Side-chain substitutions in a minibinder against a PadR family regulator

The target was a PadR family transcriptional regulator from the Terrabacteria group.

Target sequence: MISSDVIRGYNDTIILFLLLEKDSYGYEISKDIRTLTNEKYIIKETTLYSAFNRLIKNNYIHSYYKEGEFGKRRTYYTITSEGRKYYQEKCQEWFVTQEVINLFIKEGYNE

Starting binder sequence: RRLTPAQRRRIRRSFAPVVRRLRRNGALDRLRDSVDNGDLFPLPVFPDPDDFDEFFRDMTRILNEMFPDDEVDDDDYADALAVLVE

The two are predicted to dock like this:
Amino acid sequence: MISSDVIRGYNDTIILFLLLEKDSYGYEISKDIRTLTNEKYIIKETTLYSAFNRLIKNNYIHSYYKEGEFGKRRTYYTITSEGRKYYQEKCQEWFVTQEVINLFIKEGYNE
Amino acid sequence: RRLTPAQRRRIRRSFAPVVRRLRRNGALDRLRDSVDNGDLFPLPVFPDPDDFDEFFRDMTRILNEMFPDDEVDDDDYADALAVLVE
């Protein structure tokens, strides 16, 4: 299981990645994170919906309604051009972060 | 930050019909477990994903109204859920 402190800074980026592939809704996004990470990350509902709120406020995603099961409305999310740009910036940030951290964390140090 | 007594009352009032329904359907205990334990499989408490979406959308609206100048985070959602399952 991944540490919640480690992943916290990247939940928004993970969600944006999934929305690059297709418009999606909360339950599906939760399931896709679980499946793609081979159960290593199971996102909590509170974390997921706080991320949606943040992404909407920043104009990185929009929501719209689509007819769901039994005639109910389902909220779908779609990534904006601003969200795509932010995703790319976060990807670059991650690669720099890896480069810095890797100077101090060596897998073979104790061998 | 902590919720004020007035904010706690607003949350209880706003979600009273949902809590009553969850109690009748036996789902309130599952919500309480999700709040208390952080289960490895925190699947939606609601059997219908659209009810799940509506509940959290309403929660988001109310939290944004209570904290208009601040960013609402997952701790705020967790605090509000804790109020509902007390």
């Amino acid at each position: 299981m991944i540490s919640s402190d480690v992943i916290r800074g990247y939940n928004d980026t993970i969600i944006l990645f999934l929305l690059l592939e297709k418009d999606s809704y909360g339950y599906e996004i939760s399931k896709d994170i679980r499946t793609l990470t081979n159960e290593k990350y199971i996102i909590k509902e509170t974390t997921l919906y706080s991320a949606f709120n943040r992404l909407i406020k920043n104009n990185y995603i929009h929501s719209y309604y689509k007819e769901g099961e039994f005639g109910k409305r389902r909220t779908y999310y779609t990534i904006t051009s601003e969200g795509r740009k932010y995703y790319q910036e976060k990807c670059q940030e991650w690669f720099v972060t890896q480069e810095v951290i890797n100077l101090f964390i060596k897998e073979g140090y104790n061998e | 930050r902590r919720l004020t007594p007035a904010q706690r009352r607003r949350i209880r009032r706003s979600f009273a019909p949902v809590v009553r329904r969850l109690r009748r359907n036996g789902a309130l205990d599952r919500l309480r477990d999700s709040v208390d334990n952080g289960d490895l499989f925190p699947l939606p408490v609601f059997p219908d994903p659209d009810d799940f979406d509506e509940f959290f959308r309403d929660m988001t609206r109310i939290l944004n109204e209570m904290f208009p100048d601040d960013e609402v985070d997952d701790d705020d959602y967790a605090d509000a859920l804790a109020v509902l399952v007390e």

All structures and outcomes were computed rather than measured, with each effect judged by comparing predicted interfaces.

1. L81Y replaced a leucine in helix 4 of the starting binder, which had no reliable placement on the target and thus no assignable contacts. In short, predicted binding was worse. The variant could not be placed reliably either, so the structure offered no explanation.

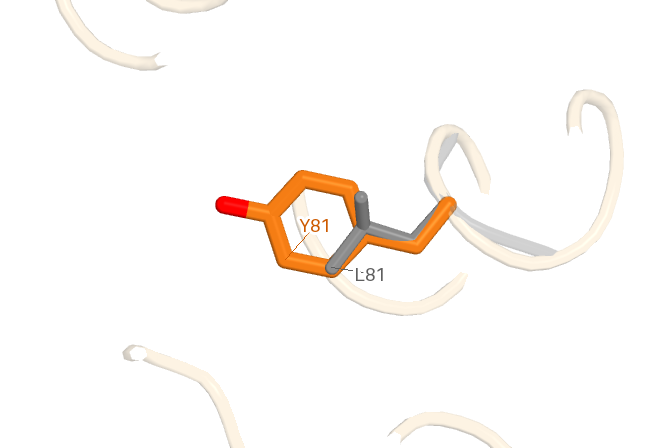
L81Y, with the old binder laid onto the new pose, the old side chain gray and the new one orange; target residues, blue in other close-ups, are too distant to be drawn. Throughout, dashed lines are the polar contacts of just the one model drawn; the text counts only contacts that most of the models share.

2. D50Q removed a negative charge from helix 3 of the starting binder, again at a position with no known partners. The substitution was predicted to destabilize the complex. The pose remained uncertain, and the aspartate was kept.

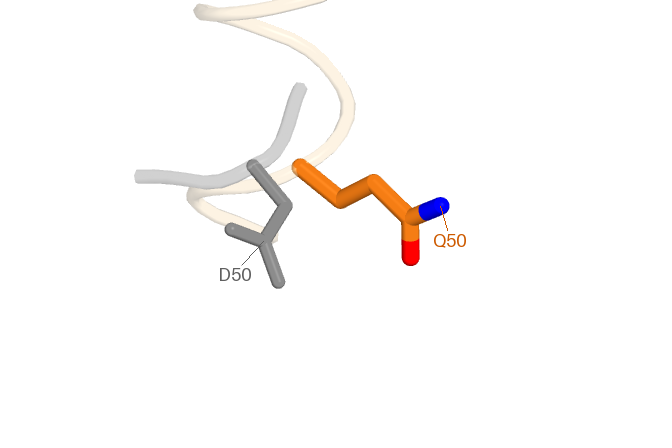
D50Q, with the old binder laid onto the new pose and no target residue near enough to draw.

3. D74N exchanged an aspartate in helix 4 of the same design for its neutral amide. This variant was expected to bind less tightly than the starting binder. No dependable contacts emerged to show why.

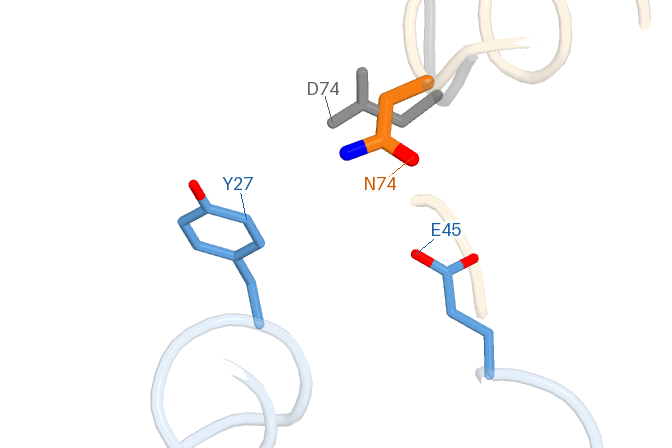
D74N near target Y27 and E45, with the old binder laid onto the new pose.

4. R57Q replaced a long, positively charged side chain in helix 3, its contacts also undefined, with a shorter, neutral one. Predicted affinity stood far above that of the starting design. The binder now took a well-defined pose, in which Q57 lay against target T75 and hydrogen-bonded to target Y77. The amide probably suited these hydroxyl-bearing residues in both length and polarity. This variant became the best design so far.

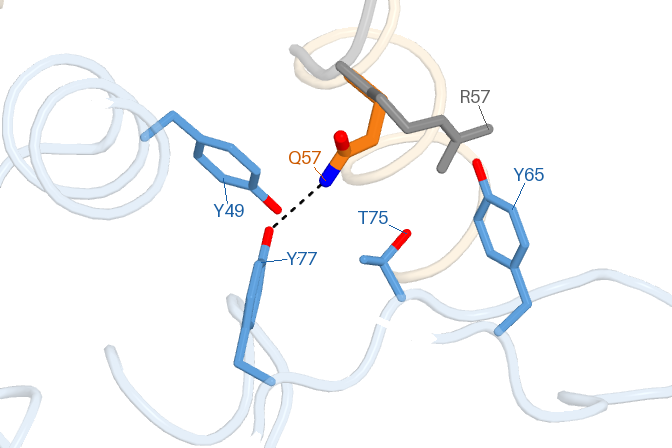
R57Q among target Y49, Y65, T75 and Y77.

5. Y77N changed the binder's own Y77, in helix 4, which rested on target T46, Y49 and S50 and hydrogen-bonded to the backbone of Y49. The predicted effect was much weaker binding. The pose became uncertain again, suggesting that asparagine was too small to cover this stretch of target helix.

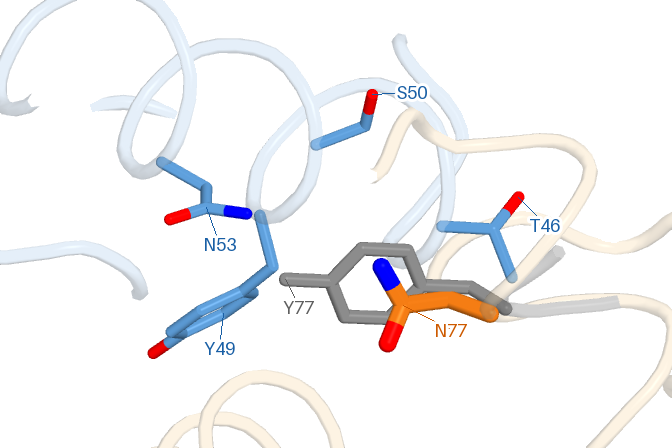
Binder Y77N beside target T46, Y49, S50 and N53, with the variant laid onto the earlier design's pose.

6. D70E lengthened an acidic loop residue that only grazed target K57. Compared with the best design so far, the variant ranked lower for predicted binding. E70 still made little contact with K57, while the backbone of binder G38 gained a hydrogen bond to target K44 and binder F52 met target Y27. These gains did not explain the decline.

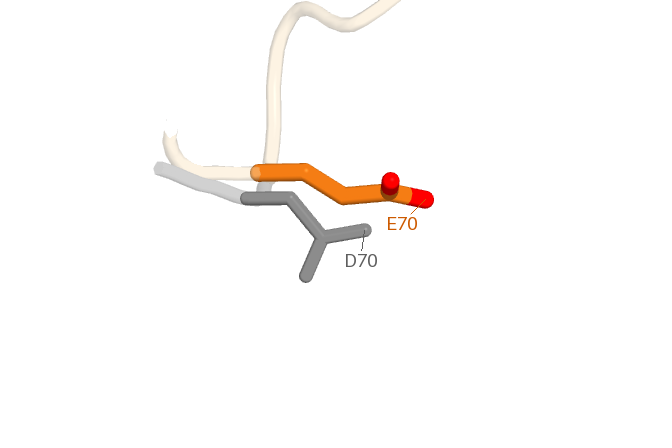
D70E, with no target residue near enough to draw.

7. P42L, P49S and D70E were made together. Loop residue P42 had no lasting target contact, P49 in helix 3 lay against target Y27, and D70 grazed target K57. Overall, predicted binding was better. The L42 backbone hydrogen-bonded to target E45 and binder L40 reached target T46, while S49 and E70 kept their predecessors' contacts. Replacing proline frees a backbone NH, which may have allowed the new bond, although no single substitution could be credited. All three were carried forward.

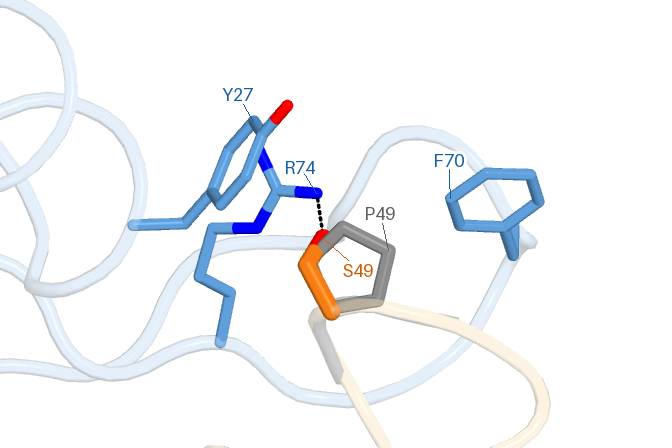
P49S near target Y27, F70 and R74.

8. Q57F put an aromatic ring in place of the glutamine that touched target T75 and hydrogen-bonded to target Y77. The modelled complex was greatly destabilized, and no reliable pose remained. Phenylalanine could not supply the hydrogen bond, and its bulk may also have fitted poorly.

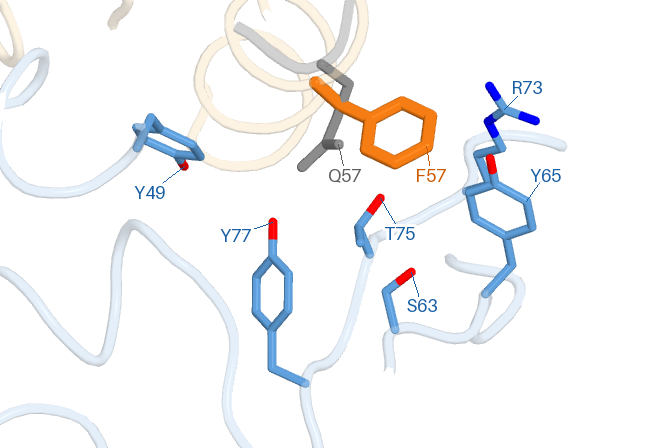
Q57F among target Y49, Y65, T75 and Y77.

9. Q57E preserved the shape of the side chain facing target T75 and Y77 but made it acidic. The variant was predicted to bind far less tightly than the best design so far, and its placement was uncertain. Shape alone was apparently insufficient: the site seemed to need a neutral group, a hydrogen-bond donor, or both.

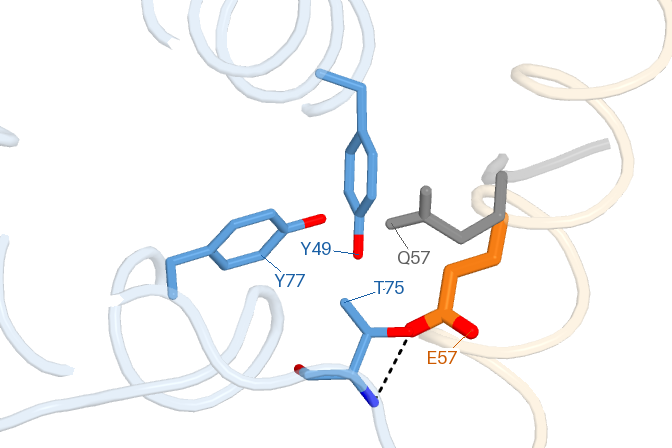
Q57E beside target Y49, T75 and Y77.

10. Y77L substituted a branched aliphatic side chain for the binder tyrosine lying across target T46, Y49 and S50. Computed affinity fell far below that of the best design so far, and the binder lost its defined pose. Together with Y77N, this suggested that neither polarity nor hydrophobicity alone could replace tyrosine's broad, hydroxyl-bearing ring.

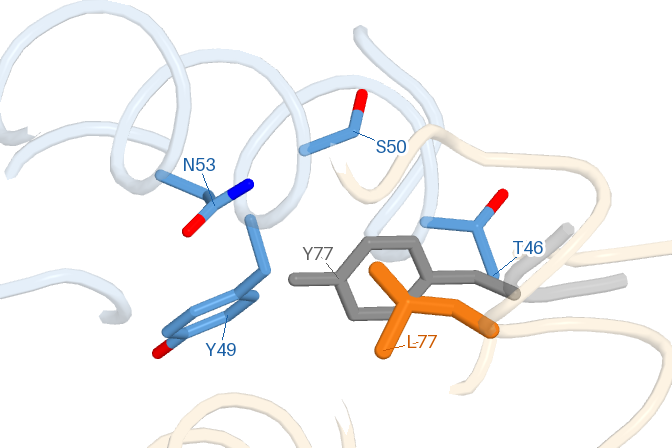
Binder Y77L beside target T46, Y49, S50 and N53.

11. D51Y, Q57Y and V72N were combined. In helix 3, D51 formed a salt bridge with target K72, and Q57 engaged target T75 and Y77; loop residue V72 brushed target S50, N53 and K57. Binding was expected to become much weaker. No trustworthy pose was found. Losing Q57 could have been enough, given variants 8 and 9, but the other changes may have contributed.

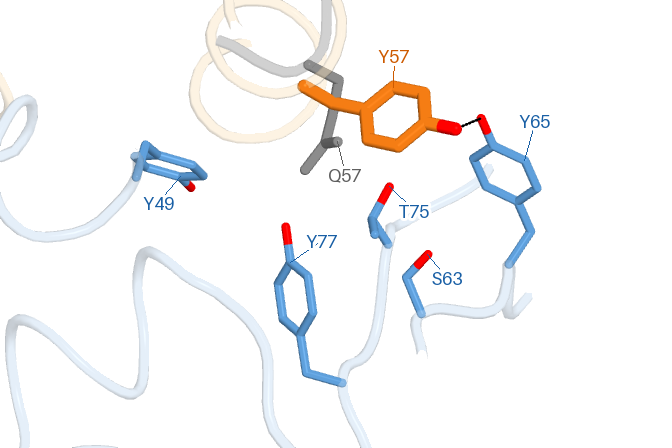
Q57Y among target Y49, S63, Y65, T75 and Y77.

12. L43V, D48Q and D73L altered three loop residues: L43 lay against target Y27, D48 formed a salt bridge with target K72, and D73 lightly touched target S50. Against the best design so far, the variant ranked lower for modelled binding. V43 and L73 kept similar contacts, but Q48 had no steady partner. Binder residues 40 to 42 gained packing, while hydrogen bonds from the L42 backbone to target E45 and from binder D53 to target Y49 disappeared. The lost polar interactions plausibly outweighed the added packing.

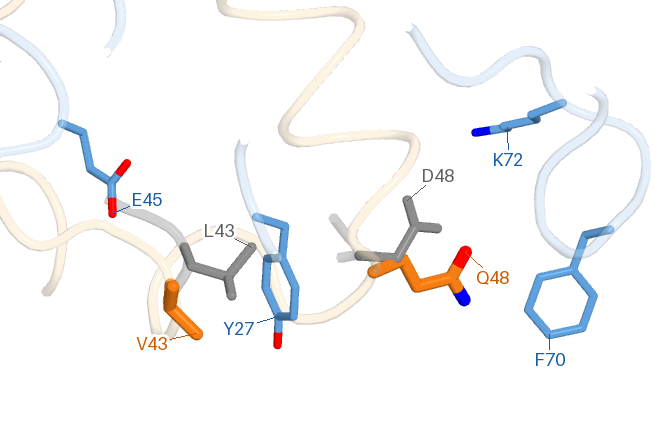
L43V and D48Q near target Y27, E45, F70 and K72.

13. F41P, L42P and L43T changed consecutive loop positions. F41 touched target I42 and E45, the backbones of F41 and L42 hydrogen-bonded to E45, and L43 met target Y27. In brief, binding was expected to be worse. P41 retained only packing against E45, P42 and T43 had no lasting contacts, and binder L40 shifted from target T46 to I42. Proline's lack of a backbone NH could explain the missing bonds, though its effect was not separated from that of L43T.

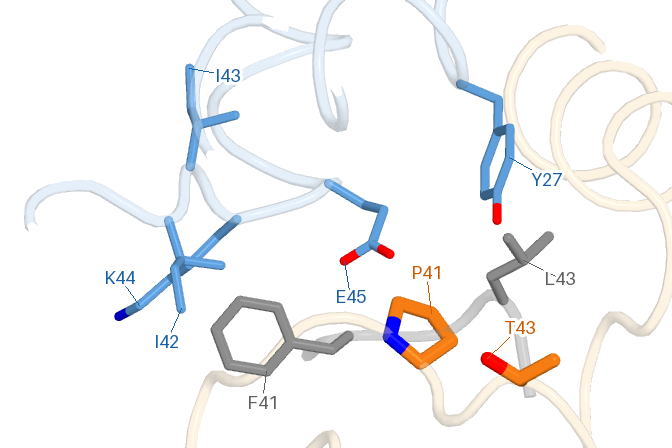
F41P and L43T near target Y27 and I42 to E45.

14. L43T, F56H and Y77H made three packing residues more polar. L43 contacted target Y27, F56 in helix 3 lay on target E45, T46 and Y49, and binder Y77 covered target T46, Y49 and S50. The set was predicted to destabilize the complex severely, and it left the pose unresolved. Loss of nonpolar surface was a reasonable explanation, but the individual contributions were unknown.

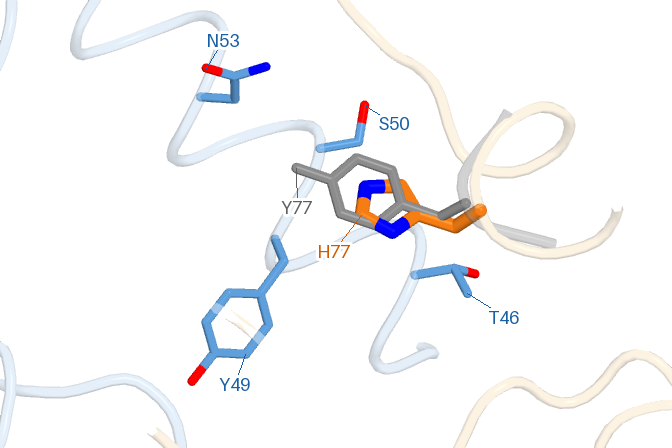
Binder Y77H beside target T46, Y49, S50 and N53, with the variant laid onto the earlier design's pose.

15. F41Y added a hydroxyl to the loop phenylalanine that touched target I42 and E45 and bonded to E45 through its backbone. The variant was expected to bind about as tightly as the best design so far. Y41 only skimmed those residues, which suggested that close contact here was not essential. Phenylalanine was retained.

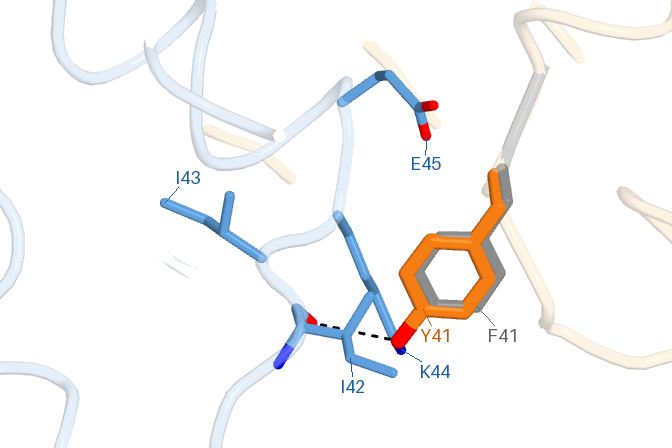
F41Y beside target I42, I43, K44 and E45.

16. F52L reduced the size of a helix 3 residue that rested against target E45 and Y49. Predicted affinity rose far above that of the best design so far. L52 touched the same two residues, so the contacts alone did not explain the gain; leucine may simply have fitted the space better than a rigid ring. The substitution was carried forward.

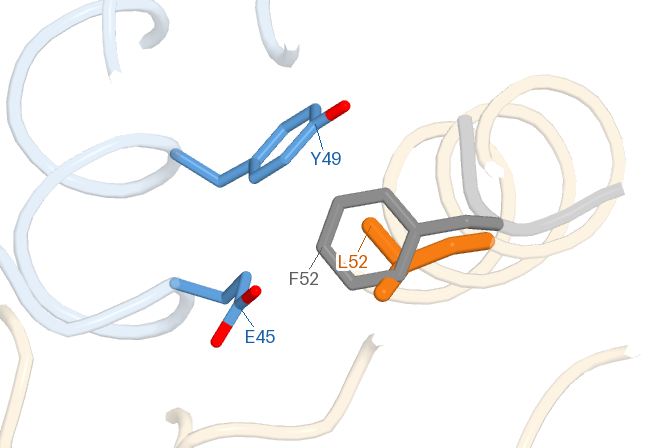
F52L beside target E45 and Y49.

17. N64S shortened a helix 3 side chain that hydrogen-bonded to target N53 and K57. The computed effect was weaker binding. S64 scarcely reached N53, and both bonds were lost, presumably because serine was too short. New contacts from binder E70, E71 and V72 to target K57, R54 and S50, respectively, apparently did not compensate.

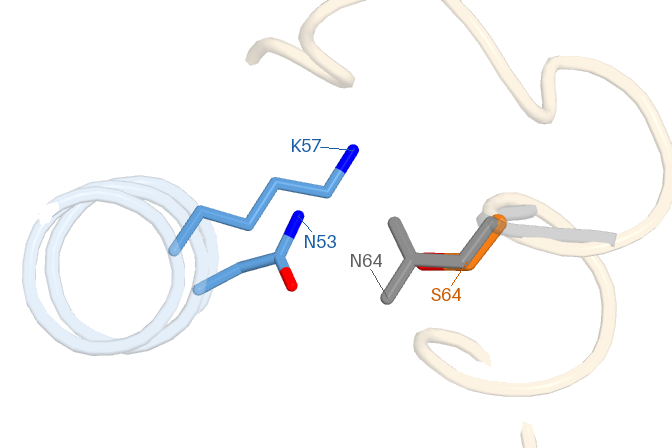
N64S beside target N53 and K57.

18. L52H placed a polar ring where leucine met target E45 and Y49. Set against the best design so far, the variant ranked far lower for predicted binding. H52 touched target Y27 and Y49 and hydrogen-bonded to E45. Binder F41, L43 and S49 found new partners, but F41 lost target K44 and binder F56 lost target T46. A polar ring here probably disturbed the surrounding packing by more than a hydrogen bond could repay.

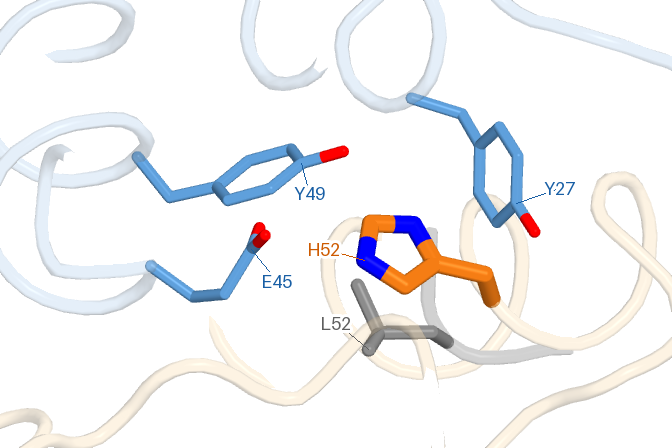
L52H among target Y27, E45 and Y49.

19. F41L, D51E and L52F were introduced together. F41 by now lay against target I42 and K44, D51 paired with target K72, and L52 touched target E45 and Y49. In sum, predicted binding was much worse. L41 contacted I42 and E45, with a backbone hydrogen bond to the latter, while E51 and F52 kept the earlier partners. The contacts showed no clear cause, although variant 16 made the return of F52 the leading suspect.

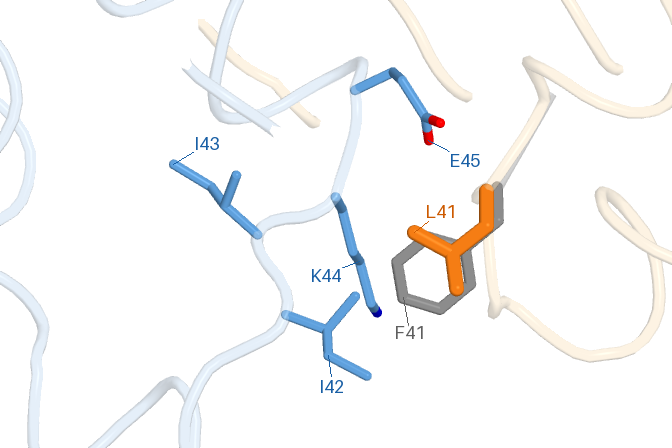
F41L beside target I42, I43, K44 and E45.

The best design overall was variant 16, which carried P42L, P49S, F52L, R57Q and D70E. It had a well-defined modelled interface and ranked far above the starting binder for predicted binding.

Final binder sequence: RRLTPAQRRRIRRSFAPVVRRLRRNGALDRLRDSVDNGDLFLLPVFPDSDDLDEFFQDMTRILNEMFPDEEVDDDDYADALAVLVE

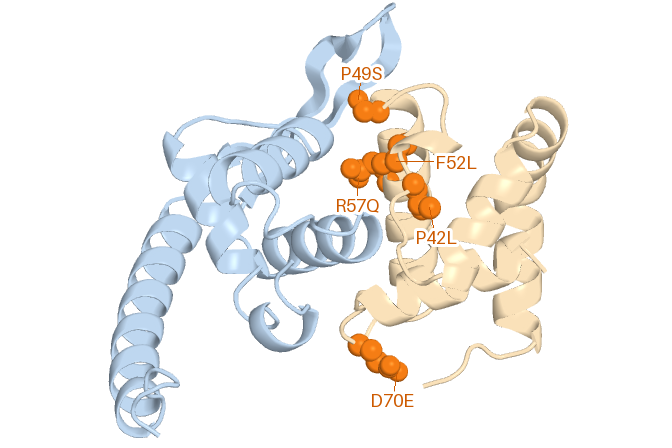
The final complex, with the target pale blue, the binder pale orange and the side chains that differ from the start as orange spheres.

For this target, the predictions most clearly favored three binder side chains: a neutral glutamine at 57 facing target T75 and Y77, a compact, nonpolar leucine at 52 against target E45 and Y49, and a tyrosine at 77 across target T46, Y49 and S50. Binder F56 packed on the same target helix, although it was never changed alone.

Around this core, they favored an asparagine at 64, long enough to bond to target N53 and K57. Combined substitutions gave more tentative support to a free backbone NH at 42 for target E45, a leucine at 43 for target Y27, and acidic residues at 48 and 51 for target K72. In the final model, binder D50, D53 and D74 added polar contacts, including those to target R74, Y49 and T47, respectively.

The predictions disfavored charged or aromatic residues at binder position 57, rings at 52, smaller side chains at 64 and 77 and, less certainly, prolines at 41 and 42. Extra contacts alone were a poor guide, since several variants gained them while losing predicted affinity.